# Reading the interface between a minibinder and Arp2/3 subunit 3

The starting design is a 64-residue minibinder that lays its third helix across actin-related protein 2/3 complex subunit 3 from Panagrolaimus. All structures and outcomes here are predictions; nothing has been measured.

Target sequence: MIYDKKYHSSFNDTDYPSIAQMMSLPFKNFYDVKNTNKDIIDEALGFYQQAMDADTYLIHGDADRTLIYLFLFITECCKCCLYAKDALTAWERLRLLVDEKILPIPGDVGFPFNAYYGRPKNAREKYFLRSYLMQLEQECIERFFMIVYKNTDDPREDWLSFGKQTFLGHHFKLNA

Starting binder: MKKETIEKLIGIAEYMKKHLADYVPLYNEPFGAKLNPQSAKGKLIFKEFLDAVIETLEEMLEAL

Here is the predicted structure of the unmutated complex.
Amino acid sequence: MIYDKKYHSSFNDTDYPSIAQMMSLPFKNFYDVKNTNKDIIDEALGFYQQAMDADTYLIHGDADRTLIYLFLFITECCKCCLYAKDALTAWERLRLLVDEKILPIPGDVGFPFNAYYGRPKNAREKYFLRSYLMQLEQECIERFFMIVYKNTDDPREDWLSFGKQTFLGHHFKLNA
Amino acid sequence: MKKETIEKLIGIAEYMKKHLADYVPLYNEPFGAKLNPQSAKGKLIFKEFLDAVIETLEEMLEAL
């Protein structure tokens, strides 16, 4: 039985804008290399293993929806790296995941959690959302790779094993 | 902006949508993400950009 306070974004109470009820948060590394504060990607990577063990996740706000998207994506990263022969192969697969694979976004047919998200209101929001999520993914794979491989060819198996299973967040609840 | 100019810009954007492989940029400029112009994903993102441009131009046209 898992709840609530350790797995929720510290950004839920901020006033950053949302698309599809998913908050669009800044990146610590995009514009300011001196910024050492955690961002939403650091939160997602920090919570990931515990979030994957949870049977139910209570959505407390729009930044939690950004976390959930990242949990889905990190699971895709684990799948890509599972059985990779070395770190270089894993990295090449992560690059292809970001650059080539069309993952559904909120509002798309096939996005697994459409019932818990809004959708882009118009063409401008759709373009922004997909573009934002691609950049989010690009930043994520760099940090994911450093966590899992740590400059070696020997990955953390406790992370990659999540690639063998479906993300358990199918049991989201919208109430806090 | 003149009605004729807006209509021409819409026509150009629609032409690019029909010929995506010729026009997909190497980067998605707002976020700096690399695009592969030969990939389905690069084409999708550029198509969605053009949809957003056309939507904006059509709103401008209706405001005249």
């Amino acid at each position: 039985m898992i709840y609530d306070k350790k797995y929720h974004s510290s950004f839920n109470d901020t006033d950053y804008p949302s698309i599809a009820q998913m908050m669009s948060l800044p990146f610590k590394n995009f514009y300011d290399v001196k910024n050492t504060n955690k961002d939403i990607i650091d939160e997602a990577l920090g919570f990931y293993q515990q979030a994957m063990d949870a049977d139910t996740y209570l959505i407390h706000g729009d930044a939690d929806r950004t976390l959930i998207y990242l949990f889905l994506f990190i699971t895709e990263c684990c799948k890509c790296c599972l059985y990779a022969k070395d770190a270089l192969t894993a990295w090449e697969r992560l690059r292809l995941l970001v650059d080539e694979k069309i993952l559904p976004i909120p509002g798309d047919v096939g996005f697994p959690f459409n019932a818990y998200y809004g959708r882009p209101k118009n063409a401008r929001e759709k373009y922004f959302l997909r573009s934002y999520l691609m950049q989010l993914e690009q930043e994520c794979i760099e940090r994911f790779f450093m966590i899992v491989y740590k400059n070696t060819d020997d990955p953390r198996e406790d992370w990659l094993s999540f690639g063998k299973q479906t993300f358990l967040g199918h049991h989201f609840k919208l109430n806090a | 902006m003149k009605k004729e100019t807006i209509e021409k810009l819409i026509g150009i954007a629609e032409y690019m949508k029909k010929h995506l492989a010729d026009y997909v940029p190497l980067y998605n400029e707002p976020f700096g993400a690399k695009l592969n112009p030969q990939s389905a994903k690069g084409k999708l993102i550029f198509k969605e950009f053009l949809d957003a441009v056309i939507e904006t131009l059509e709103e401008m046209l209706e405001a005249l």

At one end of that helix, binder Lys41 meets the target's Val98–Ile102 stretch and Glu137. Farther along, binder Glu48, Glu55 and Glu59 face a basic target surface bearing Arg124, Lys126 and Arg130, while Phe49 rests on target Tyr127. The binder's second helix and following loop add contacts alongside.

Each mutant is built on the best design so far, called the working design, and compared with it. Residues numbered up to 64 are the binder's, and higher numbers are the target's.

## 1. Ala33Lys and Glu48Tyr

Ala33, in the loop, touches target Met134. Glu48 lies against Lys126, Tyr127 and Arg130, forming a salt bridge with the arginine.

These changes are expected to lower affinity and are dropped. Lys33 gains a salt bridge to Glu139, and Tyr48 keeps the packing but cannot pair with Arg130 by charge, which may be the greater cost.

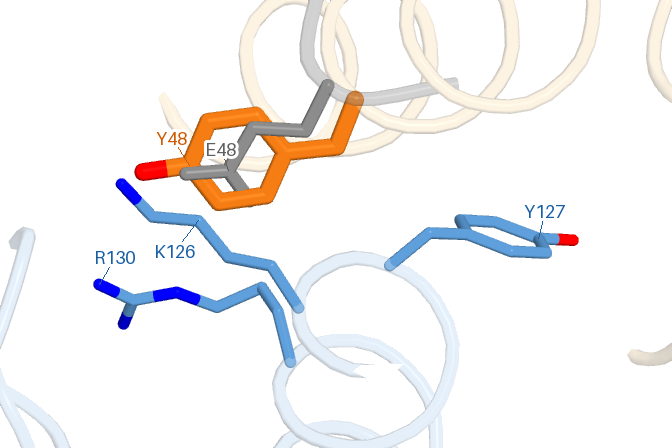
Glu48Tyr beside target Lys126, Tyr127 and Arg130, with the old side chain gray, the new one orange and target residues blue. In every panel, a dashed line is a polar contact in that particular model; a bond that most other predictions lack is treated as absent in the text.

## 2. Phe31Met and Lys34Asn

Phe31, in the second helix, sits against target Ser131, Tyr132 and Gln135. Loop residue Lys34 grazes Asp99, Met134 and Gln138.

The predicted effect is an improvement, and this mutant becomes the working design. Met31 only brushes Tyr127, and Asn34 only Gln138. Binder Ser39 and Ala40 now engage Asp99 and Glu100, while Asn36 loses its hydrogen bond to Glu100. The loop may settle more comfortably, though neither change can be credited alone.

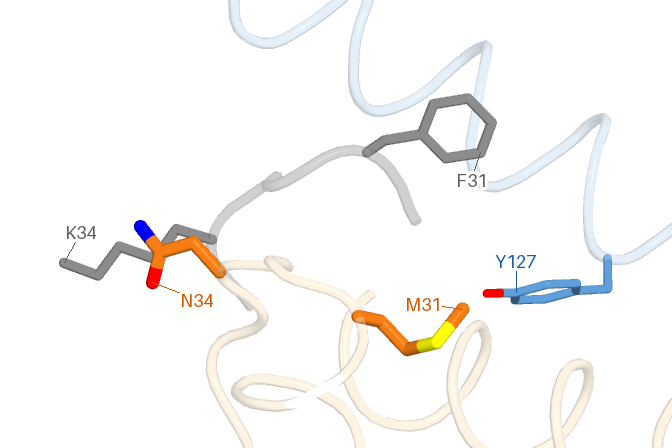
Phe31Met and Lys34Asn with target Tyr127, the old binder laid onto the new pose.

## 3. Glu48Asp and Glu59Lys

Glu48 pairs with target Arg130, and Glu59, farther down the helix, with Arg124.

Following these changes, predicted binding falls sharply, and they are discarded. No reliable pose emerges, so the explanation is tentative: aspartate shortens one acid's reach, while lysine sets a positive charge near an arginine.

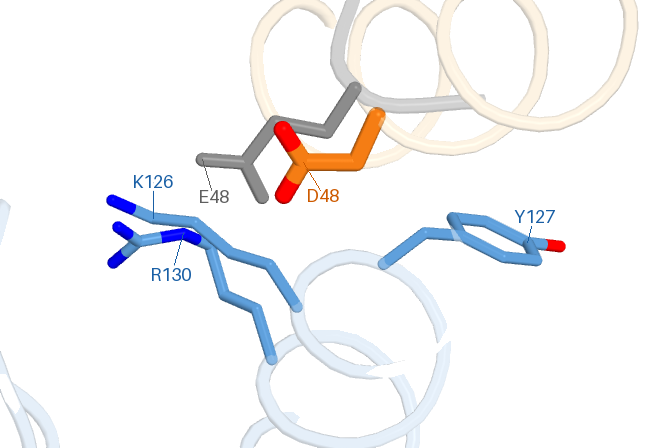
Glu48Asp with target Lys126, Tyr127 and Arg130, the mutant laid onto the earlier design's pose.

## 4. Ile45Pro and Ala52Val

Ile45 contacts target Tyr127, Arg130 and Met134, and Ala52 lies against Arg124.

Introduced together, these changes severely impair modelled binding and are not kept. Pro45 retains only Met134, whereas Val52 touches Ala123, Arg124 and Tyr127. Proline lacks the amide hydrogen a helix needs, and valine may crowd a close approach.

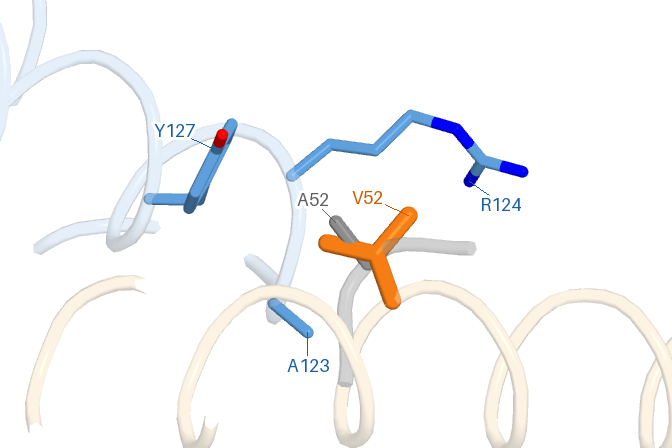
Ala52Val beside target Ala123, Arg124 and Tyr127.

## 5. Asn34Ala and Ala40Pro

Asn34 skims target Gln138. Ala40, near the start of the third helix, touches Glu100 and Ile102 and hydrogen-bonds to Glu100 through its backbone.

The computed verdict is a large loss, so the working design stands. Ala34 reaches Met134, but Pro40 hardly meets Ile102 and loses the Glu100 bond. Proline's inability to donate a backbone hydrogen bond may contribute.

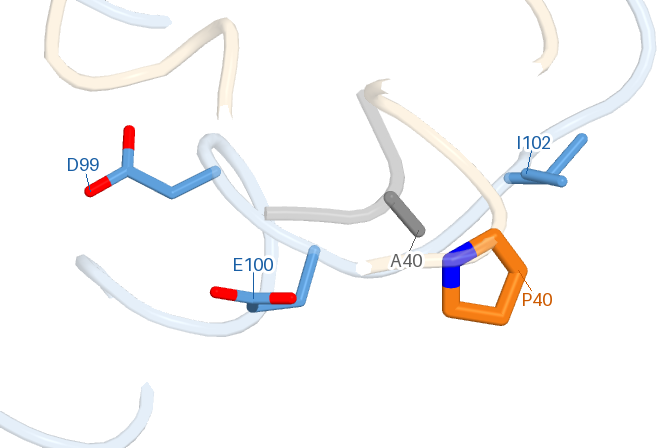
Ala40Pro beside target Asp99, Glu100 and Ile102.

## 6. Phe49Trp and Glu55Asp

Phe49 rests on target Tyr127. Glu55 fits against Asn122, Ala123 and Arg124, hydrogen-bonding to the backbone of the last two and pairing with the arginine's charge.

This mutant is expected to bind less tightly and is set aside. Trp49 still meets Tyr127. Asp55 keeps the salt bridge but loses the backbone bonds, suggesting that length matters as well as charge.

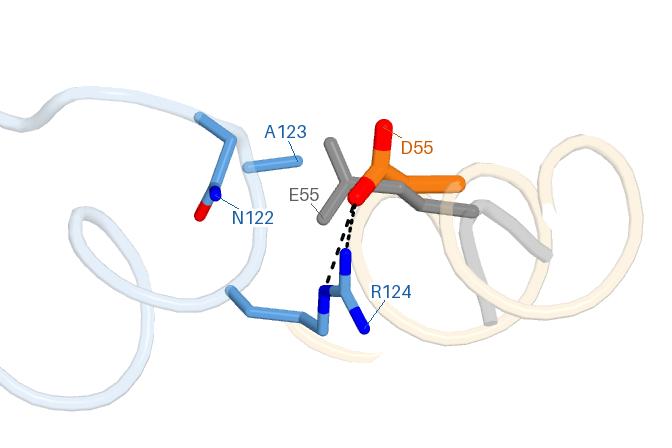
Glu55Asp beside target Asn122, Ala123 and Arg124.

## 7. Val24Ile and Pro30Ala

Both residues belong to the second helix, and neither makes lasting contact with the target.

The prediction is tighter binding, and this becomes the working design. The new residues also stay clear of the target. Elsewhere, Asn36 regains Glu100 and Lys41 regains the Lys101 backbone, while Ala40 loses its hydrogen bond. Direct contacts do not explain the gain; a steadier helix without proline, or better internal packing, might.

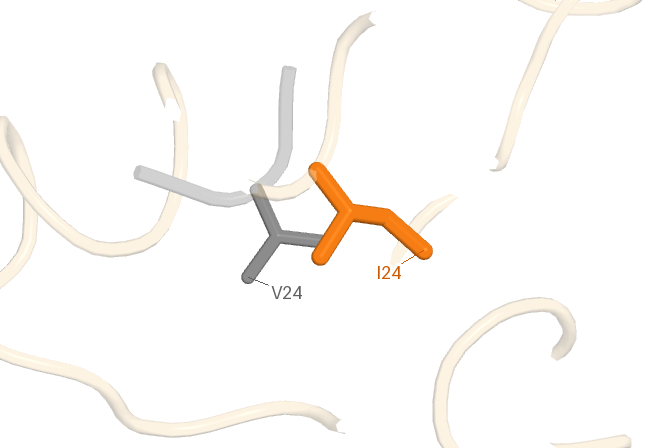
Val24Ile, with no target residue close enough to be drawn.

## 8. Asn36Glu and Glu55Lys

Asn36 hydrogen-bonds to target Glu100, and Glu55 holds the backbone and side chain of Arg124.

With these changes, predicted binding is greatly reduced, and the mutant is rejected. Its pose is too uncertain to read. Both changes would bring like charges together, so repulsion is a reasonable guess.

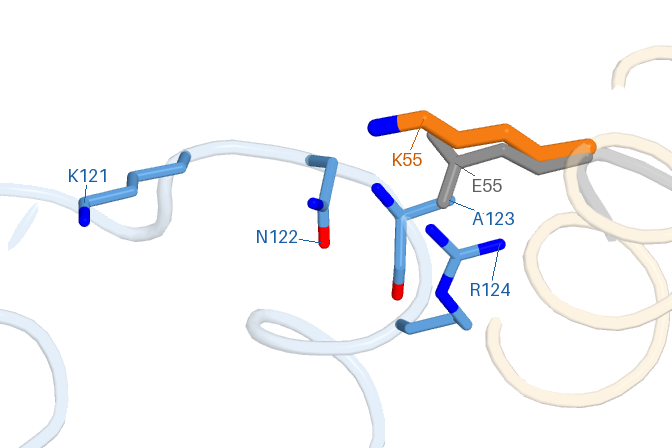
Glu55Lys with target Lys121, Asn122, Ala123 and Arg124, the mutant laid onto the earlier design's pose.

## 9. Lys41Ile and Glu55Asp

Lys41 hydrogen-bonds to the target backbone at Val98 and Lys101, forms a salt bridge with Glu137, and lies along Glu100, Ile102 and Met134. Glu55 binds the Asn122–Arg124 segment.

In this binder, the pair weakens modelled binding and is dropped. Ile41 touches Asp99, Glu100 and Ile102 but has no polar tip, and Asp55 again misses the backbone. Both ends of the helix probably lose grip.

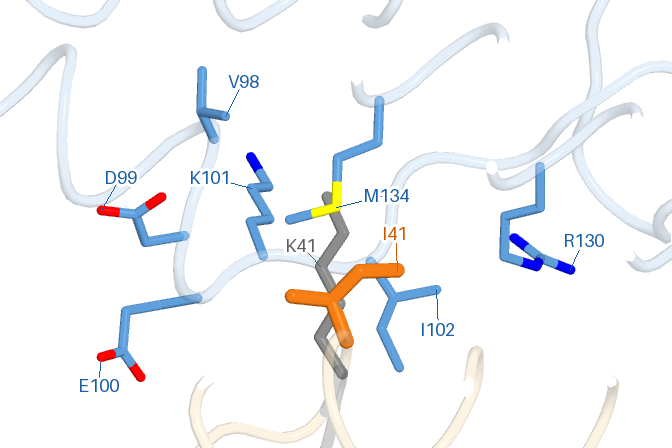
Lys41Ile beside target Val98 through Ile102, Arg130 and Met134.

## 10. Leu44Glu and Glu55Val

Leu44 nestles against target Ile102 and Arg130. Glu55 makes backbone hydrogen bonds and a salt bridge around Arg124.

The computed verdict is a loss, and neither change is kept. Glu44 touches only Ile102, forming no salt bridge with Arg130. Val55 keeps Asn122 and Ala123 but no polar bonds. Each site seems to receive the chemistry that suits the other.

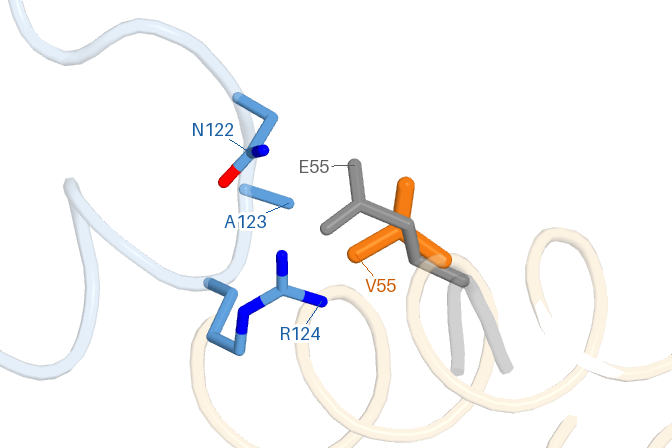
Glu55Val beside target Asn122, Ala123 and Arg124.

## 11. Asn36Ser and Leu44Ile

Asn36 reaches target Glu100 from the loop, while Leu44 contacts Ile102 and Arg130.

These conservative changes are expected to lower affinity and are left behind. The shorter Ser36 loses touch with the target, and Ile44 keeps leucine's partners. The missing hydrogen bond may matter, although mutant 2 improved without it; isoleucine's branching may also fit less well.

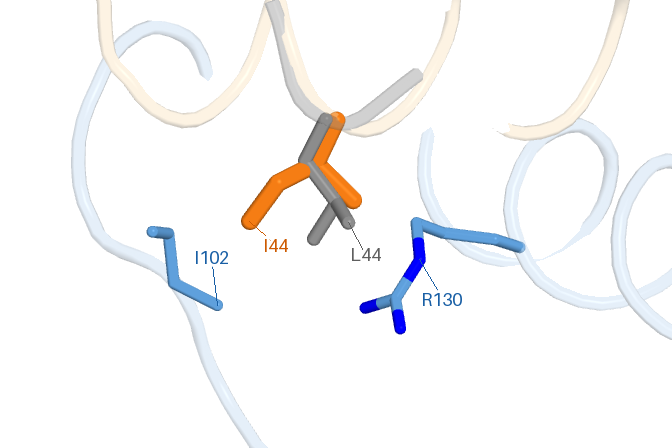
Leu44Ile beside target Ile102 and Arg130.

## 12. Glu48Phe and Glu59Ile

These glutamates form salt bridges with target Arg130 and Arg124, respectively.

The prediction is weaker binding, so the working design stays. Phe48 covers Lys126, Tyr127 and Arg130, while Ile59 scarcely reaches Arg124. Hydrophobic contact apparently cannot replace the charge pairing.

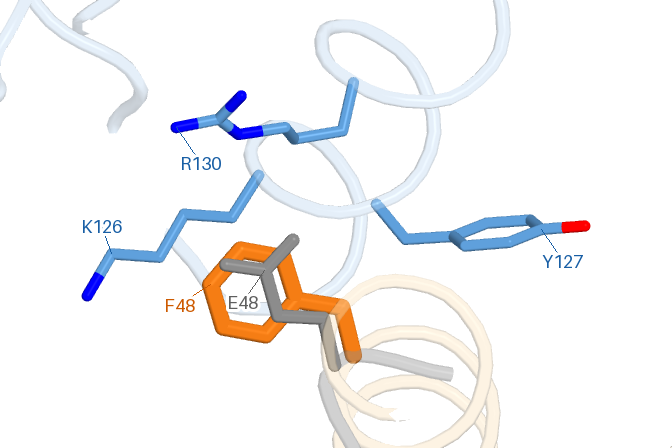
Glu48Phe beside target Lys126, Tyr127 and Arg130.

## 13. Lys41Pro and Phe49Leu

Lys41 ties the target's Val98 and Lys101 backbone to Glu137, and Phe49 lies on Tyr127.

After these changes, computed binding drops steeply, and they are discarded. Pro41 sits against Asp99 through Ile102 without lysine's polar bonds. Leu49 still touches Tyr127, but binder Tyr27 loses its hydrogen bond there. Lost anchoring and a disturbed helix could both contribute.

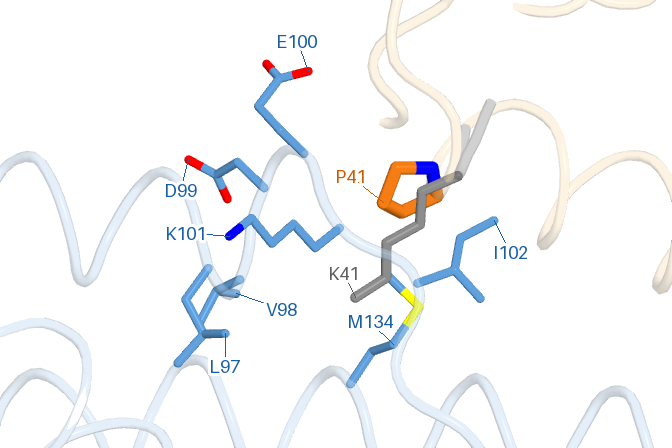
Lys41Pro beside target Leu97 through Ile102 and Met134.

## 14. Lys41Gln and Glu48Trp

Lys41 pairs with target Glu137, and Glu48 with Arg130.

Introducing these neutral residues impairs predicted binding, and they are not retained. Gln41 hydrogen-bonds to Arg130 and, backbone to backbone, to Asp99. Trp48 extends its packing to Ile105. The new contacts seem a poor exchange for the salt bridges.

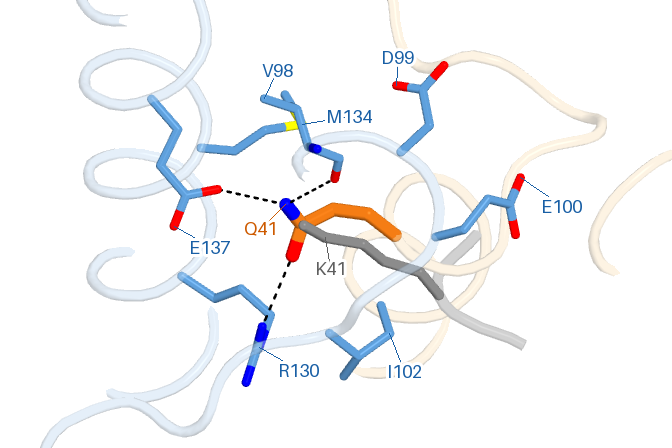
Lys41Gln beside target residues including Asp99, Ile102, Arg130, Met134 and Glu137.

## 15. Glu48Asn and Glu55Asp

Glu48 spans target Lys126, Tyr127 and Arg130, while Glu55 reaches the backbone of Ala123 and Arg124.

The computed verdict is weaker binding, and the pair is dropped. Asn48 hydrogen-bonds to Arg130 but loses the salt bridge and the Lys126 contact. Asp55 again falls short of the backbone. Glutamate's reach probably helps at both sites.

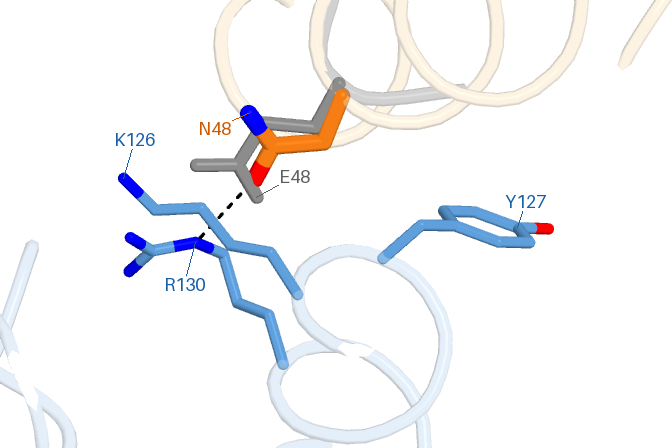
Glu48Asn beside target Lys126, Tyr127 and Arg130.

## 16. Tyr27Asp and Ala52Gly

Tyr27, in the second helix, hydrogen-bonds to target Tyr127. Ala52 touches Arg124.

These changes are expected to lower affinity greatly and are rejected. Asp27 leaves the target, Gly52 only grazes Ala123 and Arg124, and the pose shifts. Aspartate presumably lacks the reach, while glycine removes packing and may loosen the helix.

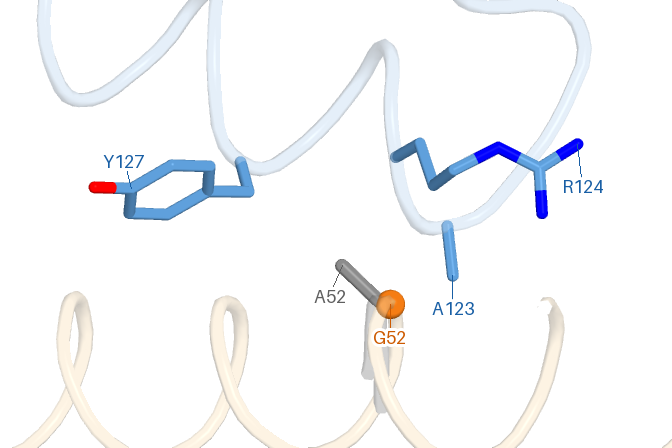
Ala52Gly beside target Ala123, Arg124 and Tyr127.

## 17. Ile45Ala and Phe49Met

In the working design, Ile45 lightly touches target Tyr127, Arg130 and Met134, and Phe49 sits on Tyr127.

The prediction is a severe impairment, so neither change is carried forward. Ala45 meets only Met134. Met49 stays on Tyr127, but binder Tyr27 and Glu48 lose their contacts with it. The original side chains may support the fit around this ring.

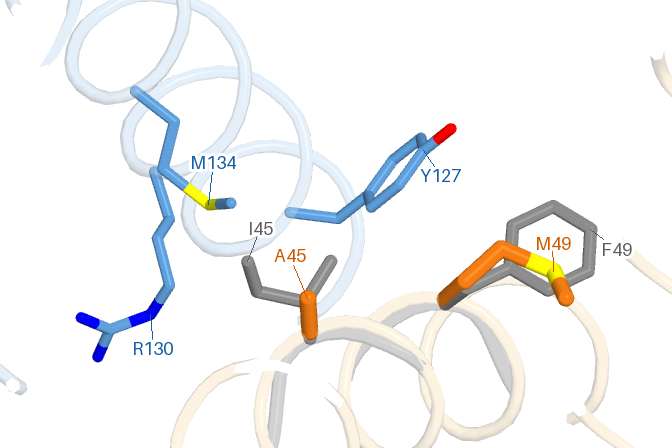
Ile45Ala and Phe49Met beside target Tyr127, Arg130 and Met134.

## 18. Met31Gly and Leu44Glu

Met31 brushes target Tyr127, and Leu44 lies against Ile102 and Arg130.

Following these changes, modelled binding is much reduced, and they are dropped. Gly31 makes no lasting contact, and Glu44 again keeps only Ile102. A charge beside that hydrophobic residue is probably costly, and glycine may destabilize the second helix.

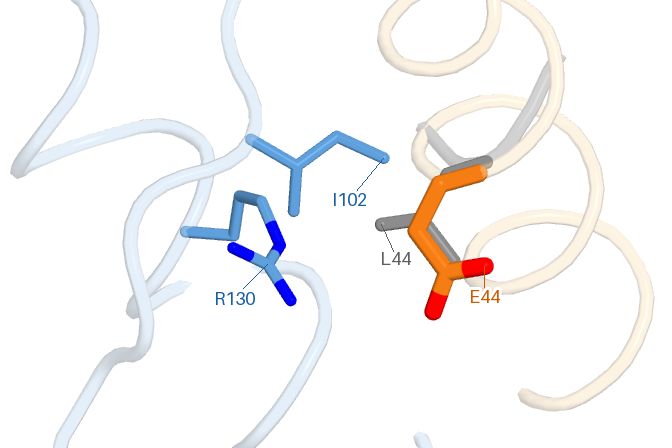
Leu44Glu beside target Ile102 and Arg130.

## 19. Tyr27His and Glu59Lys

Tyr27 hydrogen-bonds to target Tyr127, and Glu59 pairs with Arg124.

Together, these changes strongly impair predicted binding and are not kept. His27 just skims Tyr127, and Lys59 loses the target. The shorter ring and the reversed charge each remove a polar link, which probably explains the loss.

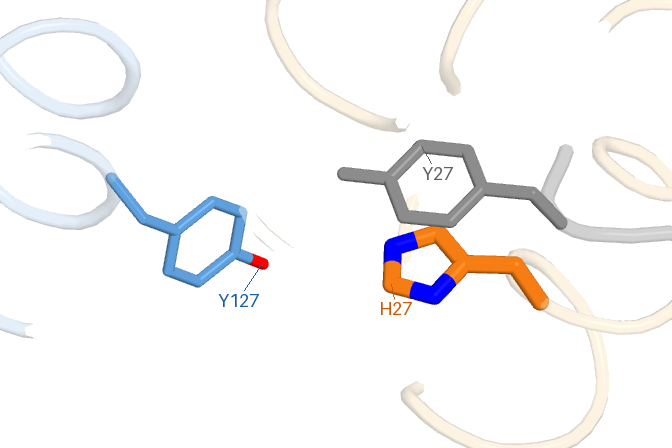
Tyr27His beside target Tyr127.

## The resulting design

The best design is mutant 7, carrying Val24Ile, Pro30Ala, Phe31Met and Lys34Asn. It is predicted to bind far better than the start, with a confidently modelled interface.

Final binder: MKKETIEKLIGIAEYMKKHLADYIPLYNEAMGANLNPQSAKGKLIFKEFLDAVIETLEEMLEAL

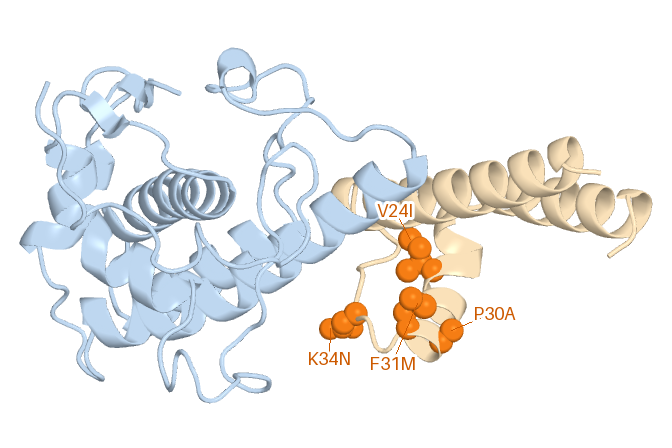
The final complex, with the target pale blue, the binder pale orange and side chains that differ from the start as orange spheres.

## What this target wants from a binder

The predictions favor a third helix with complementary charges: lysine at binder position 41 for target Glu137 and the backbone of Val98 and Lys101, glutamate at 48 for Arg130, and glutamates at 55 and 59 for Arg124. Length appears to count, since aspartate at 55 keeps the salt bridge but misses the backbone.

Between these anchors, they favor leucine at 44 against target Ile102, isoleucine at 45, phenylalanine at 49 on Tyr127, and a small alanine at 52. Binder Tyr27 hydrogen-bonds to Tyr127, Asn36 and Ser39 to Glu100, and Thr56 to Arg124.

They disfavor reversing or removing the charges, putting an acid at 44, and adding proline or glycine to the helices. Because changes came in pairs, these preferences are inferences. Both predicted gains came from the second helix and its loop, which suggests preserving the main contact face and refining the structure that supports it.